Minibinder design against a DUF1488 family protein

The binder covers a patch of the target made up of the N-terminal loop, a pair of strand residues and one face of a helix. This surface mixes aromatic rings and small alanines with charged side chains. The target is a DUF1488 family protein from Pseudomonadota, and the sequence used may be just one domain of it.

Target sequence: MAPWPCDGGLCFTVYVDGVRVTAHATAATLQLHFDAPNPGDAALARAFYAHIERLQVEAVARYRLHPNAERKVHVTGLPMT

Starting binder sequence: SIEDLVDRALRVLSEEDREIFGQSIRNLVESEEDEVSDEDVKNLVFLLKAFLKDVGFEDEEMEREFIENIDEIIEYLKKVIEELRKQQ

The predicted pose of the binder on its target:
């Protein structure tokens, strides 16, 4: 599914155990950890598609650690601990 | 026409952006979900808009036509995707 601009970054959907979850990556996260060269929507989208599997895997893993009623998760590109 | 506007938009994109957009379409066509949601198609059209703004529309008239007709573009692309899902 295509990502969309939200809250100074991109949002995208993942399914975690049948639950529709909204993941968010800030423009800073995409620039620092996912190779986006600037914060423009096109650059962020290109970075998203270049790293889509990594972003989706992190989103799923982070949501599983801390499920919540809002069905939201923040992706940082940093190691999970 | 909306079809002509979408065709012009795709010709303006870089090869990389067109390939990304094409993969986004294929993902919706090949999805195991029961149907294509309006939100999924809206997000797809906003991806196209982001790429067009970055590369620059051919002219201000094309940009105006795209923005003014964005709902019709969404409906057009939804119909295209639904038709492609019916094919194998």
């Amino acid at each position: 599914m295509a990502p969309w601009p939200c809250d100074g970054g991109l949002c995208f959907t993942v399914y975690v155990d049948g639950v529709r979850v909204t993941a968010h990556a800030t423009a800073a996260t995409l620039q620092l950890h996912f190779d986006a060269p600037n914060p423009g929507d096109a650059a962020l989208a290109r970075a998203f598609y270049a790293h889509i599997e990594r972003l989706q895997v992190e989103a799923v893993a982070r949501y599983r650690l801390h499920p919540n009623a809002e069905r939201k998760v923040h992706v940082t590109g940093l190691p999970m601990t | 026409s909306i079809e002509d506007l979408v065709d012009r938009a795709l010709r303006v994109l870089s090869e990389e952006d067109r390939e990304i957009f094409g993969q986004s379409i294929r993902n919706l066509v090949e999805s195991e979900e029961d149907e294509v949601s309006d939100e999924d198609v809206k997000n797809l059209v906003f991806l196209l808009k982001a790429f067009l703004k970055d590369v620059g529309f051919e002219d201000e008239e094309m940009e105006r036509e795209f923005i003014e007709n964005i709902d019709e573009i969404i409906e057009y692309l939804k119909k295209v995707i639904e038709e492609l899902r019916k094919q194998q």

The binder is a helical protein of 88 residues that meets the target through helix 2, helix 3 and the loop between them. All structures and binding effects here are computed predictions, not measurements. Each variant is made from the best design so far, called the parent, and is compared with it. Mutations always refer to the binder.

1. The D17Y change is predicted to hurt binding badly. In the parent, Asp17 on binder helix 2 forms a salt bridge with Arg46 on the target helix. With tyrosine there, the model finds no reliable placement for the binder. Tyrosine is neutral and much bulkier, so the likely cause is the lost charge pair, perhaps together with crowding. The parent keeps Asp17.

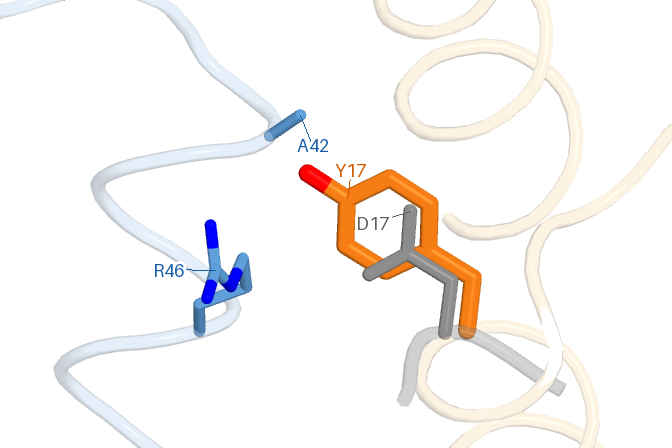
D17Y beside target Ala42 and Arg46, with the old side chain in gray, the new one in orange and the target's residues in blue. These views use one predicted model apiece and draw its polar contacts as dashes; some don't hold up in repeat predictions, and the text doesn't count them.

2. The F51R variant's modelled grip on the target is far looser than before. Phe51, on binder helix 3, lies against target Ala42 and Ala45, whose small side chains leave room for a flat, nonpolar ring. The arginine variant has no convincing bound structure to inspect. A charge is probably hard to bury against these methyl groups, and a positive one may also be repelled by target Arg46 nearby. Phe51 stays.

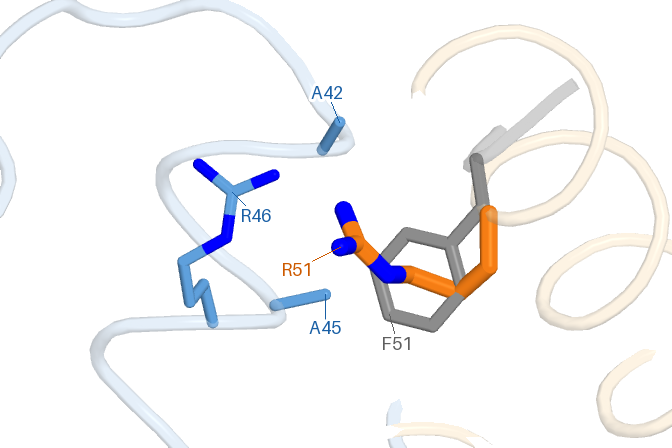
F51R with target Ala42, Ala45 and Arg46.

3. After D17N and F51E together, the predicted affinity for the target is much lower. Asn17 keeps roughly the shape of aspartate but lacks the charge that pairs with target Arg46. Glu51 puts a carboxylate where the ring covered target Ala42 and Ala45. The binder again fails to dock with any certainty. Either mutation could be responsible, so this variant does not show what each costs alone, and neither is kept.

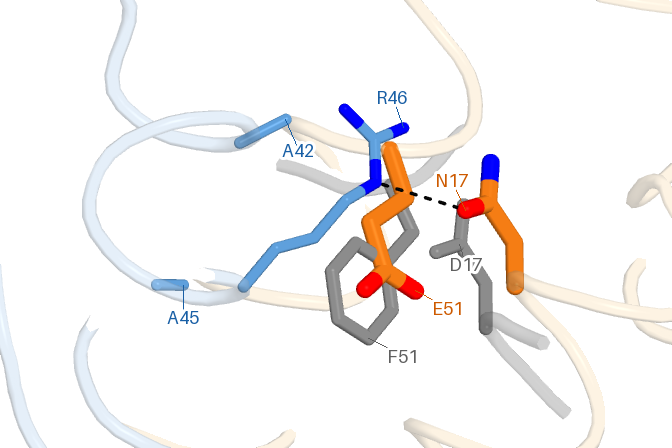
F51E and D17N with target Ala42, Ala45 and Arg46.

4. The N27Q change is predicted to help binding. Asn27, on binder helix 2, has no lasting contact with the target. Gln27 hydrogen-bonds to the backbone of target Met1 and also rests against that residue. Glutamine carries the same amide on a side chain one methylene longer, which seems to be the reach needed to meet the target's N-terminus. This variant becomes the parent.

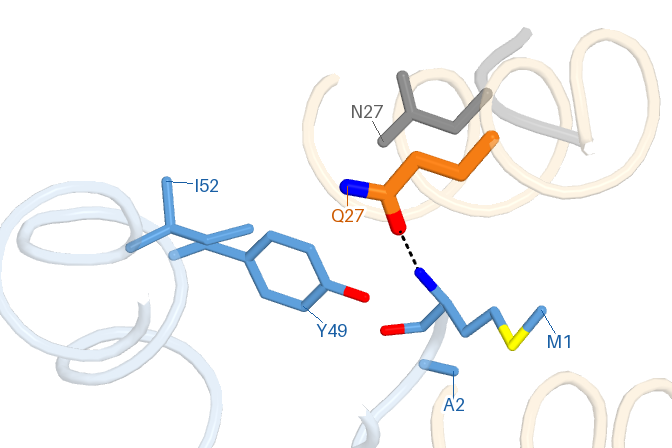
N27Q with target Met1, Ala2, Tyr49 and Ile52.

5. The Q27L variant's grip on the target is computed to be looser than before. Leucine has no polar group to replace the hydrogen bond from Gln27 to the backbone of target Met1, and it only grazes Met1 and target Ile52. Although both of those side chains are hydrophobic, such light contact apparently does not make up for the lost bond. Gln27 is retained.

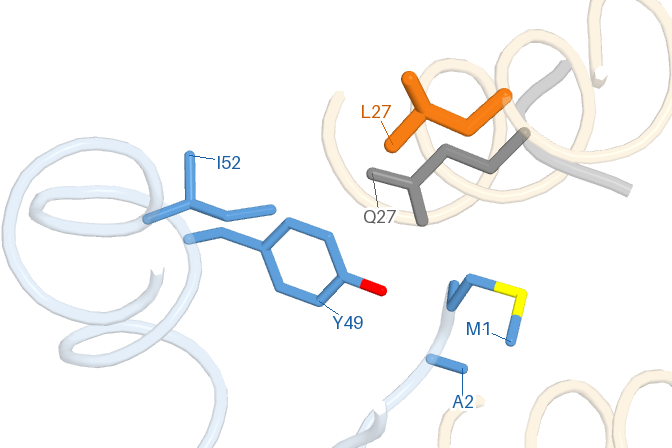
Q27L with target Met1, Ala2, Tyr49 and Ile52.

6. After N43R and F46Q, both on binder helix 3, the predicted affinity for the target is higher. Arg43 lies against target Trp4, as Asn43 did, and brings a positive charge close to target Arg20. Position 46 of the binder has no persistent target contact as either phenylalanine or glutamine, while binder Leu47 picks up contact with target Ala2.

Arginine's broad, charged end suits a tryptophan ring, which may outweigh the repulsion from Arg20. However, the mutations arrive together and the gain cannot be assigned to either. Both are carried into the new parent.

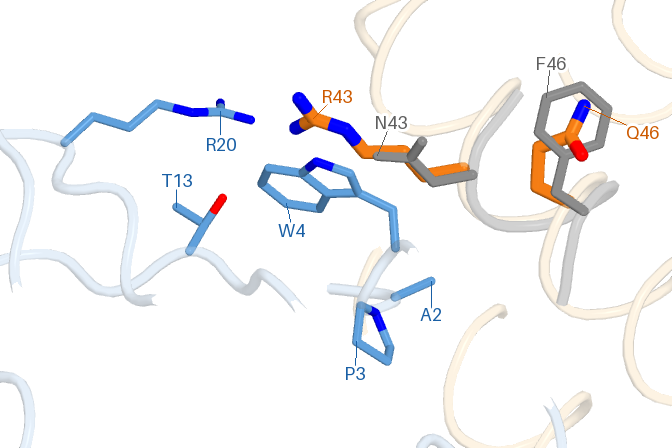
N43R and F46Q with target Ala2, Pro3, Trp4, Thr13 and Arg20.

7. The combined E33P and L47M change is predicted to be about neutral for binding. In the binder's loop, Glu33 makes a hydrogen bond to target Tyr15 and a salt bridge with target Arg20, and proline gives up both. On helix 3, Met47 keeps leucine's contacts with target Ala2 and Tyr49 and extends to Ala45. Binder Phe51 also comes to rest on target Arg46. The extra packing may offset the lost polar contacts, or neither may matter much. The parent is unchanged.

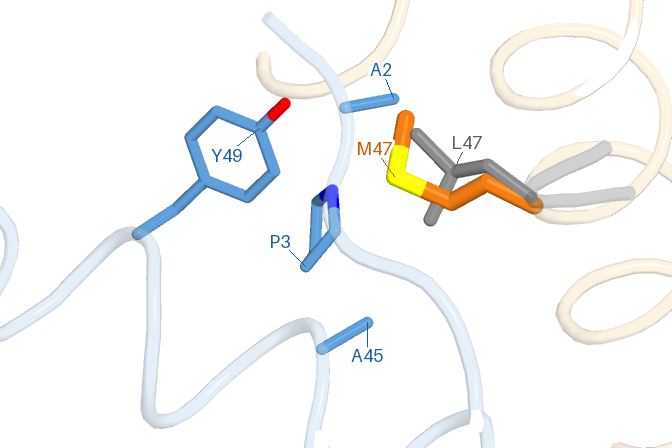
L47M with target Ala2, Pro3, Ala45 and Tyr49.

8. The D17W and E33Y variant's predicted grip on the target is much looser than before. Large aromatic residues replace the binder acids that pair with target Arg46 and with target Tyr15 and Arg20, and no dependable complex emerges. Trp17 is the stronger suspect, since an aromatic residue at 17 was enough to upset docking in variant 1, whereas Glu33 was lost without such an effect in variant 7. A contribution from Tyr33 cannot be excluded. Both mutations are dropped.

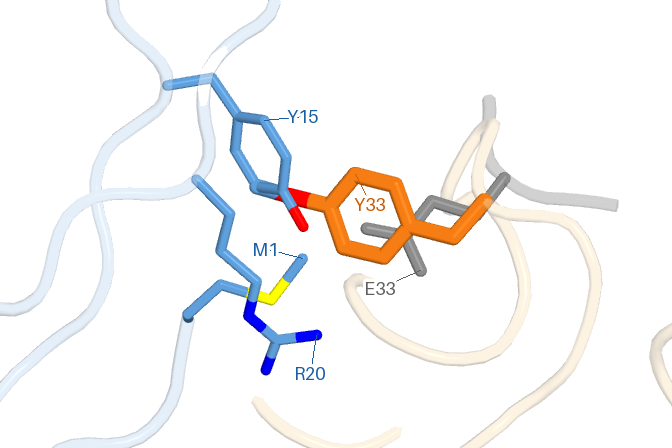
E33Y with target Met1, Tyr15 and Arg20.

9. After D17G and L47V, the computed affinity for the target is far lower. Glycine has no side chain to bridge to target Arg46. The shorter Val47 loses leucine's contacts with target Ala2 and Tyr49 and meets Pro3 instead.

The surrounding contacts shift too. On binder helix 2, Ile20 loses its contact with target Arg46 and Gln23 loses its contact with target Tyr49. On helix 3, Ala50 gains target Ala42 and Phe51 gains target Arg46. This suggests that helix 2 is less well seated, though the two mutations' effects cannot be separated. Neither is carried forward.

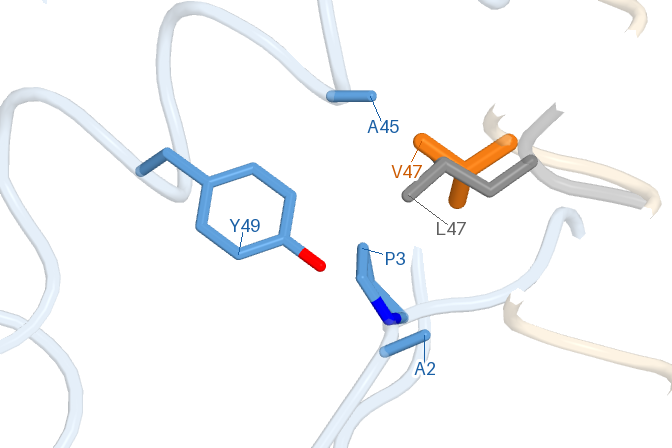
L47V with target Ala2, Pro3, Ala45 and Tyr49.

10. The R43K change is predicted to hurt binding. Like arginine, Lys43 leans on target Trp4 and holds a positive charge near target Arg20, and binder Gln27 even adds some packing on target Met1. These contacts do not explain the decline. One possibility is that arginine's flat guanidinium group fits the tryptophan ring better than lysine's compact amine, so that charge alone is not enough. Arg43 stays.

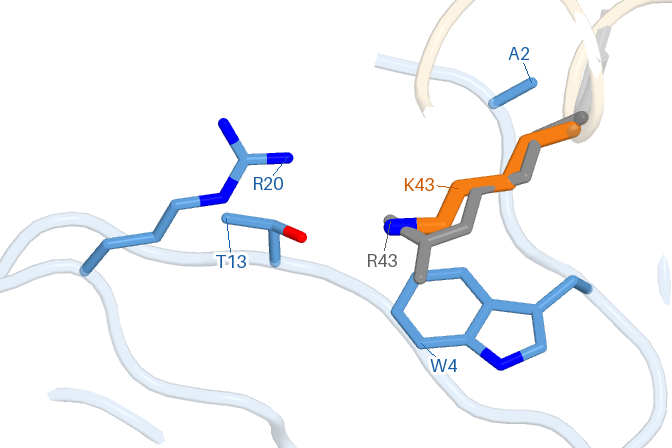
R43K with target Ala2, Trp4, Thr13 and Arg20.

11. The R43A variant's grip on the target is expected to be looser than before. Ala43 still touches target Trp4, now touches Ala2 as well, and removes the like charge beside target Arg20. Meanwhile, binder Glu33 loses its salt bridge with Arg20 and packs against target Tyr15. A methyl group covers much less of a tryptophan than arginine can, and relieving the repulsion apparently does not repay that loss. The parent keeps Arg43.

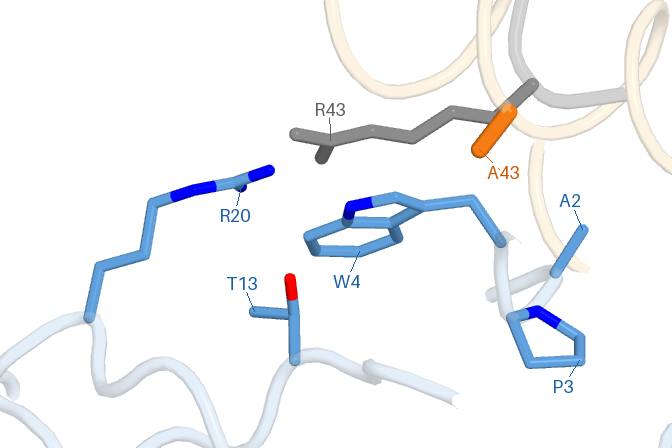
R43A with target Ala2, Pro3, Trp4, Thr13 and Arg20.

12. After A50I, the predicted affinity for the target is higher. Ala50, on binder helix 3, touches only target Asp41. Isoleucine keeps that contact and also reaches target Pro5 and Ala42, so it spans the target's N-terminal loop and its helix. The larger nonpolar side chain probably fills space that alanine leaves open. The gain comes even though binder Glu33 loses its salt bridge with target Arg20, which suggests that this pairing is dispensable. This variant becomes the parent.

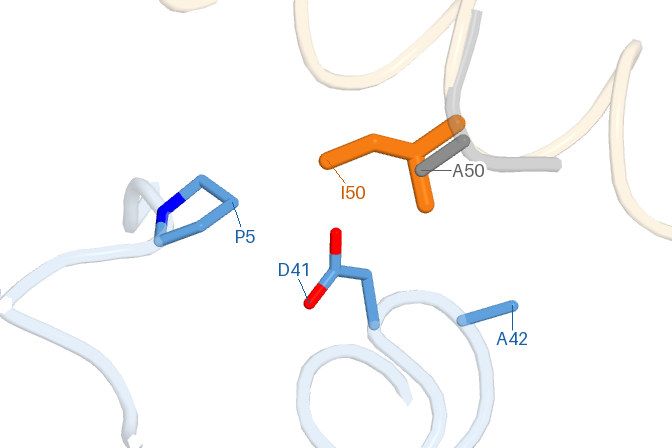
A50I with target Pro5, Asp41 and Ala42.

13. The R43E change is predicted to hurt binding severely. Glu43 still lies against target Trp4, and the like-charge pairing with target Arg20 is gone, but no salt bridge forms in its place. The contacts alone do not account for so large a drop. A carboxylate is a poor partner for the electron-rich face of tryptophan, and it adds negative charge near binder Glu39 and Asp40. Along with the lysine and alanine results, this suggests that suiting Trp4 matters more here than complementing Arg20. Arg43 is retained.

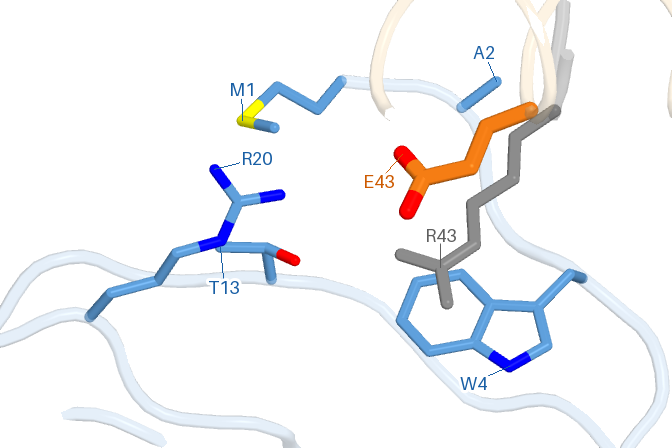
R43E with target Met1, Ala2, Trp4, Thr13 and Arg20.

14. The D34P variant's modelled grip on the target is no tighter or looser than before. Position 34 sits in the binder's loop, next to Glu33, and neither aspartate nor proline engages the target from there. Proline restricts the backbone, but the loop seems to accommodate it without benefit or harm. The parent stays as it is.

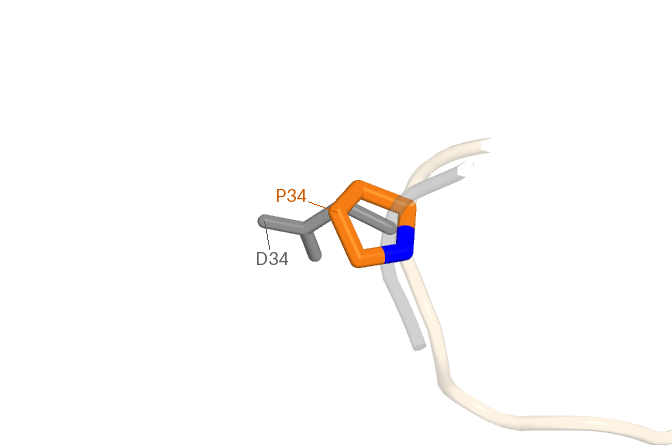
D34P, with no target residue near enough to be drawn.

15. After E19A, the predicted affinity for the target is essentially the same. Position 19 is on binder helix 2, between the contact residues Asp17 and Ile20, but makes no sustained target contact before or after the mutation. Alanine suits a helix, and the charge it removes has no partner on the target. The mutation is not kept.

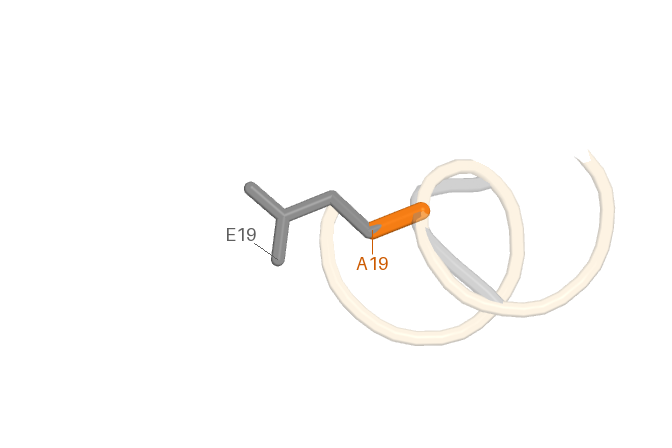
E19A, with no target residue within drawing range.

16. The R26Q change is computed to be roughly neutral for binding. Arg26 sits beside Gln27 on binder helix 2, yet neither it nor the glutamine replacing it settles against the target. Successive helix residues point in different directions, so a neighbor of a useful contact can have little effect itself. The parent keeps Arg26.

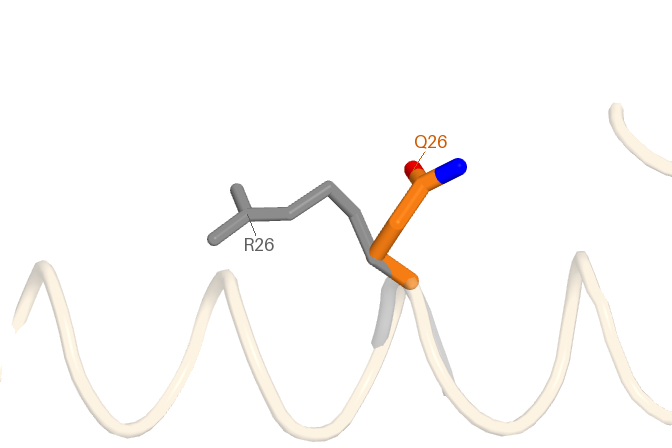
R26Q, with no target residue close enough to appear.

17. The Q23F and V80E variant's predicted grip on the target is about as tight as before. Gln23, on binder helix 2, rests against target Tyr49, and Phe23 does the same without finding a new partner. Position 80, on binder helix 4, makes no regular target contact as valine or glutamate. An aromatic ring beside Tyr49 thus brings no evident gain, although an opposing effect of Glu80 on the binder's fold could mask one. Neither mutation is adopted.

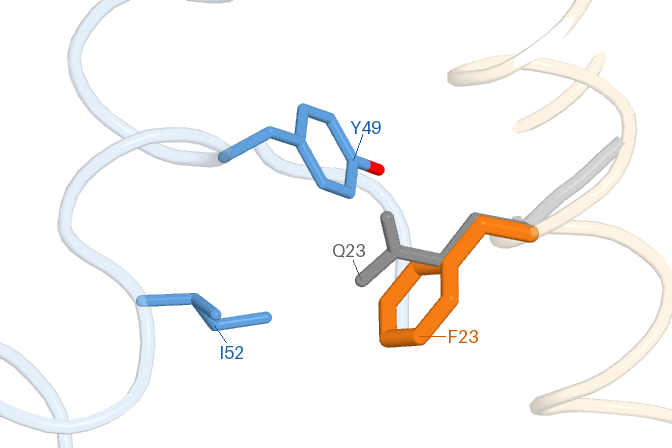
Q23F with target Tyr49 and Ile52.

18. After Q27Y and R43E, the expected affinity for the target is much lower. Tyr27 packs against target Met1 but lacks glutamine's hydrogen bond to its backbone, and binder Gln23 loses contact with target Tyr49. Glu43 remains against target Trp4, again without bridging to Arg20. R43E alone causes a large predicted loss in variant 13, so it could account for this result, and the separate effect of Tyr27 is unknown. Both mutations are discarded.

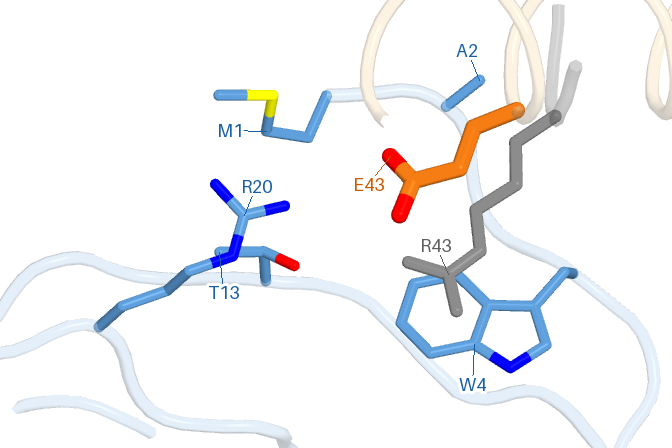
R43E with target Met1, Ala2, Trp4, Thr13 and Arg20.

The best design overall is variant 12, which carries N27Q, N43R, F46Q and A50I. It is predicted to bind far better than the starting design, and its interface is modelled with confidence.

Final binder sequence: SIEDLVDRALRVLSEEDREIFGQSIRQLVESEEDEVSDEDVKRLVQLLKIFLKDVGFEDEEMEREFIENIDEIIEYLKKVIEELRKQQ

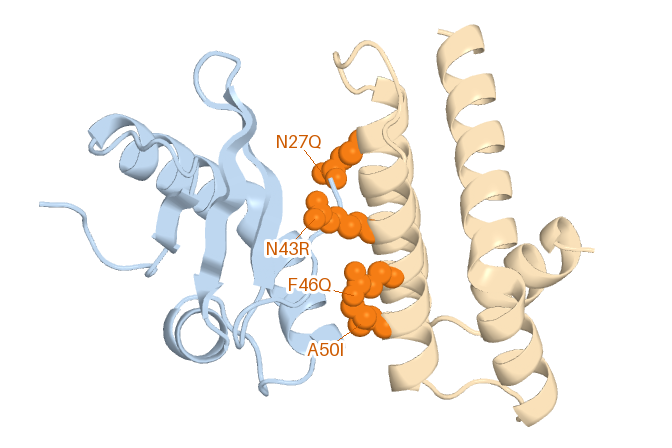
The whole final complex, with the target in pale blue, the binder in pale orange and the side chains that differ from the start as orange spheres.

Along the target helix, the predictions favor a binder that pairs Arg46 with acidic side chains and covers the neighboring surface with nonpolar ones. Binder Asp17 and Asp54 supply the salt bridges, and every variant lacking Asp17 fares much worse. Binder Phe51 covers target Ala42 and Ala45, and Ile50 is preferred over alanine for reaching target Pro5, Asp41 and Ala42. Target Tyr49 is surrounded by binder Ile20, Gln23 and Leu47 and hydrogen-bonded by Ser24. Of these, Ile20 and Ser24 are untested, as is Asp54.

At the target's N-terminal loop, the predictions favor an amide at binder position 27 long enough to reach the Met1 backbone, and arginine at 43 against Trp4, despite the nearby target Arg20. Binder Asp40, also untested, pairs with Arg20, and Glu33 bonds to target Tyr15 but may be replaceable. The substitutions tried at binder positions 19, 26 and 34 make little difference. The changes to avoid are removing the acid at 17, putting a charge at 51, using leucine at 27, and replacing Arg43 with lysine, alanine or especially glutamate. Shortening Leu47 is also suspect, though it is tested only alongside another mutation.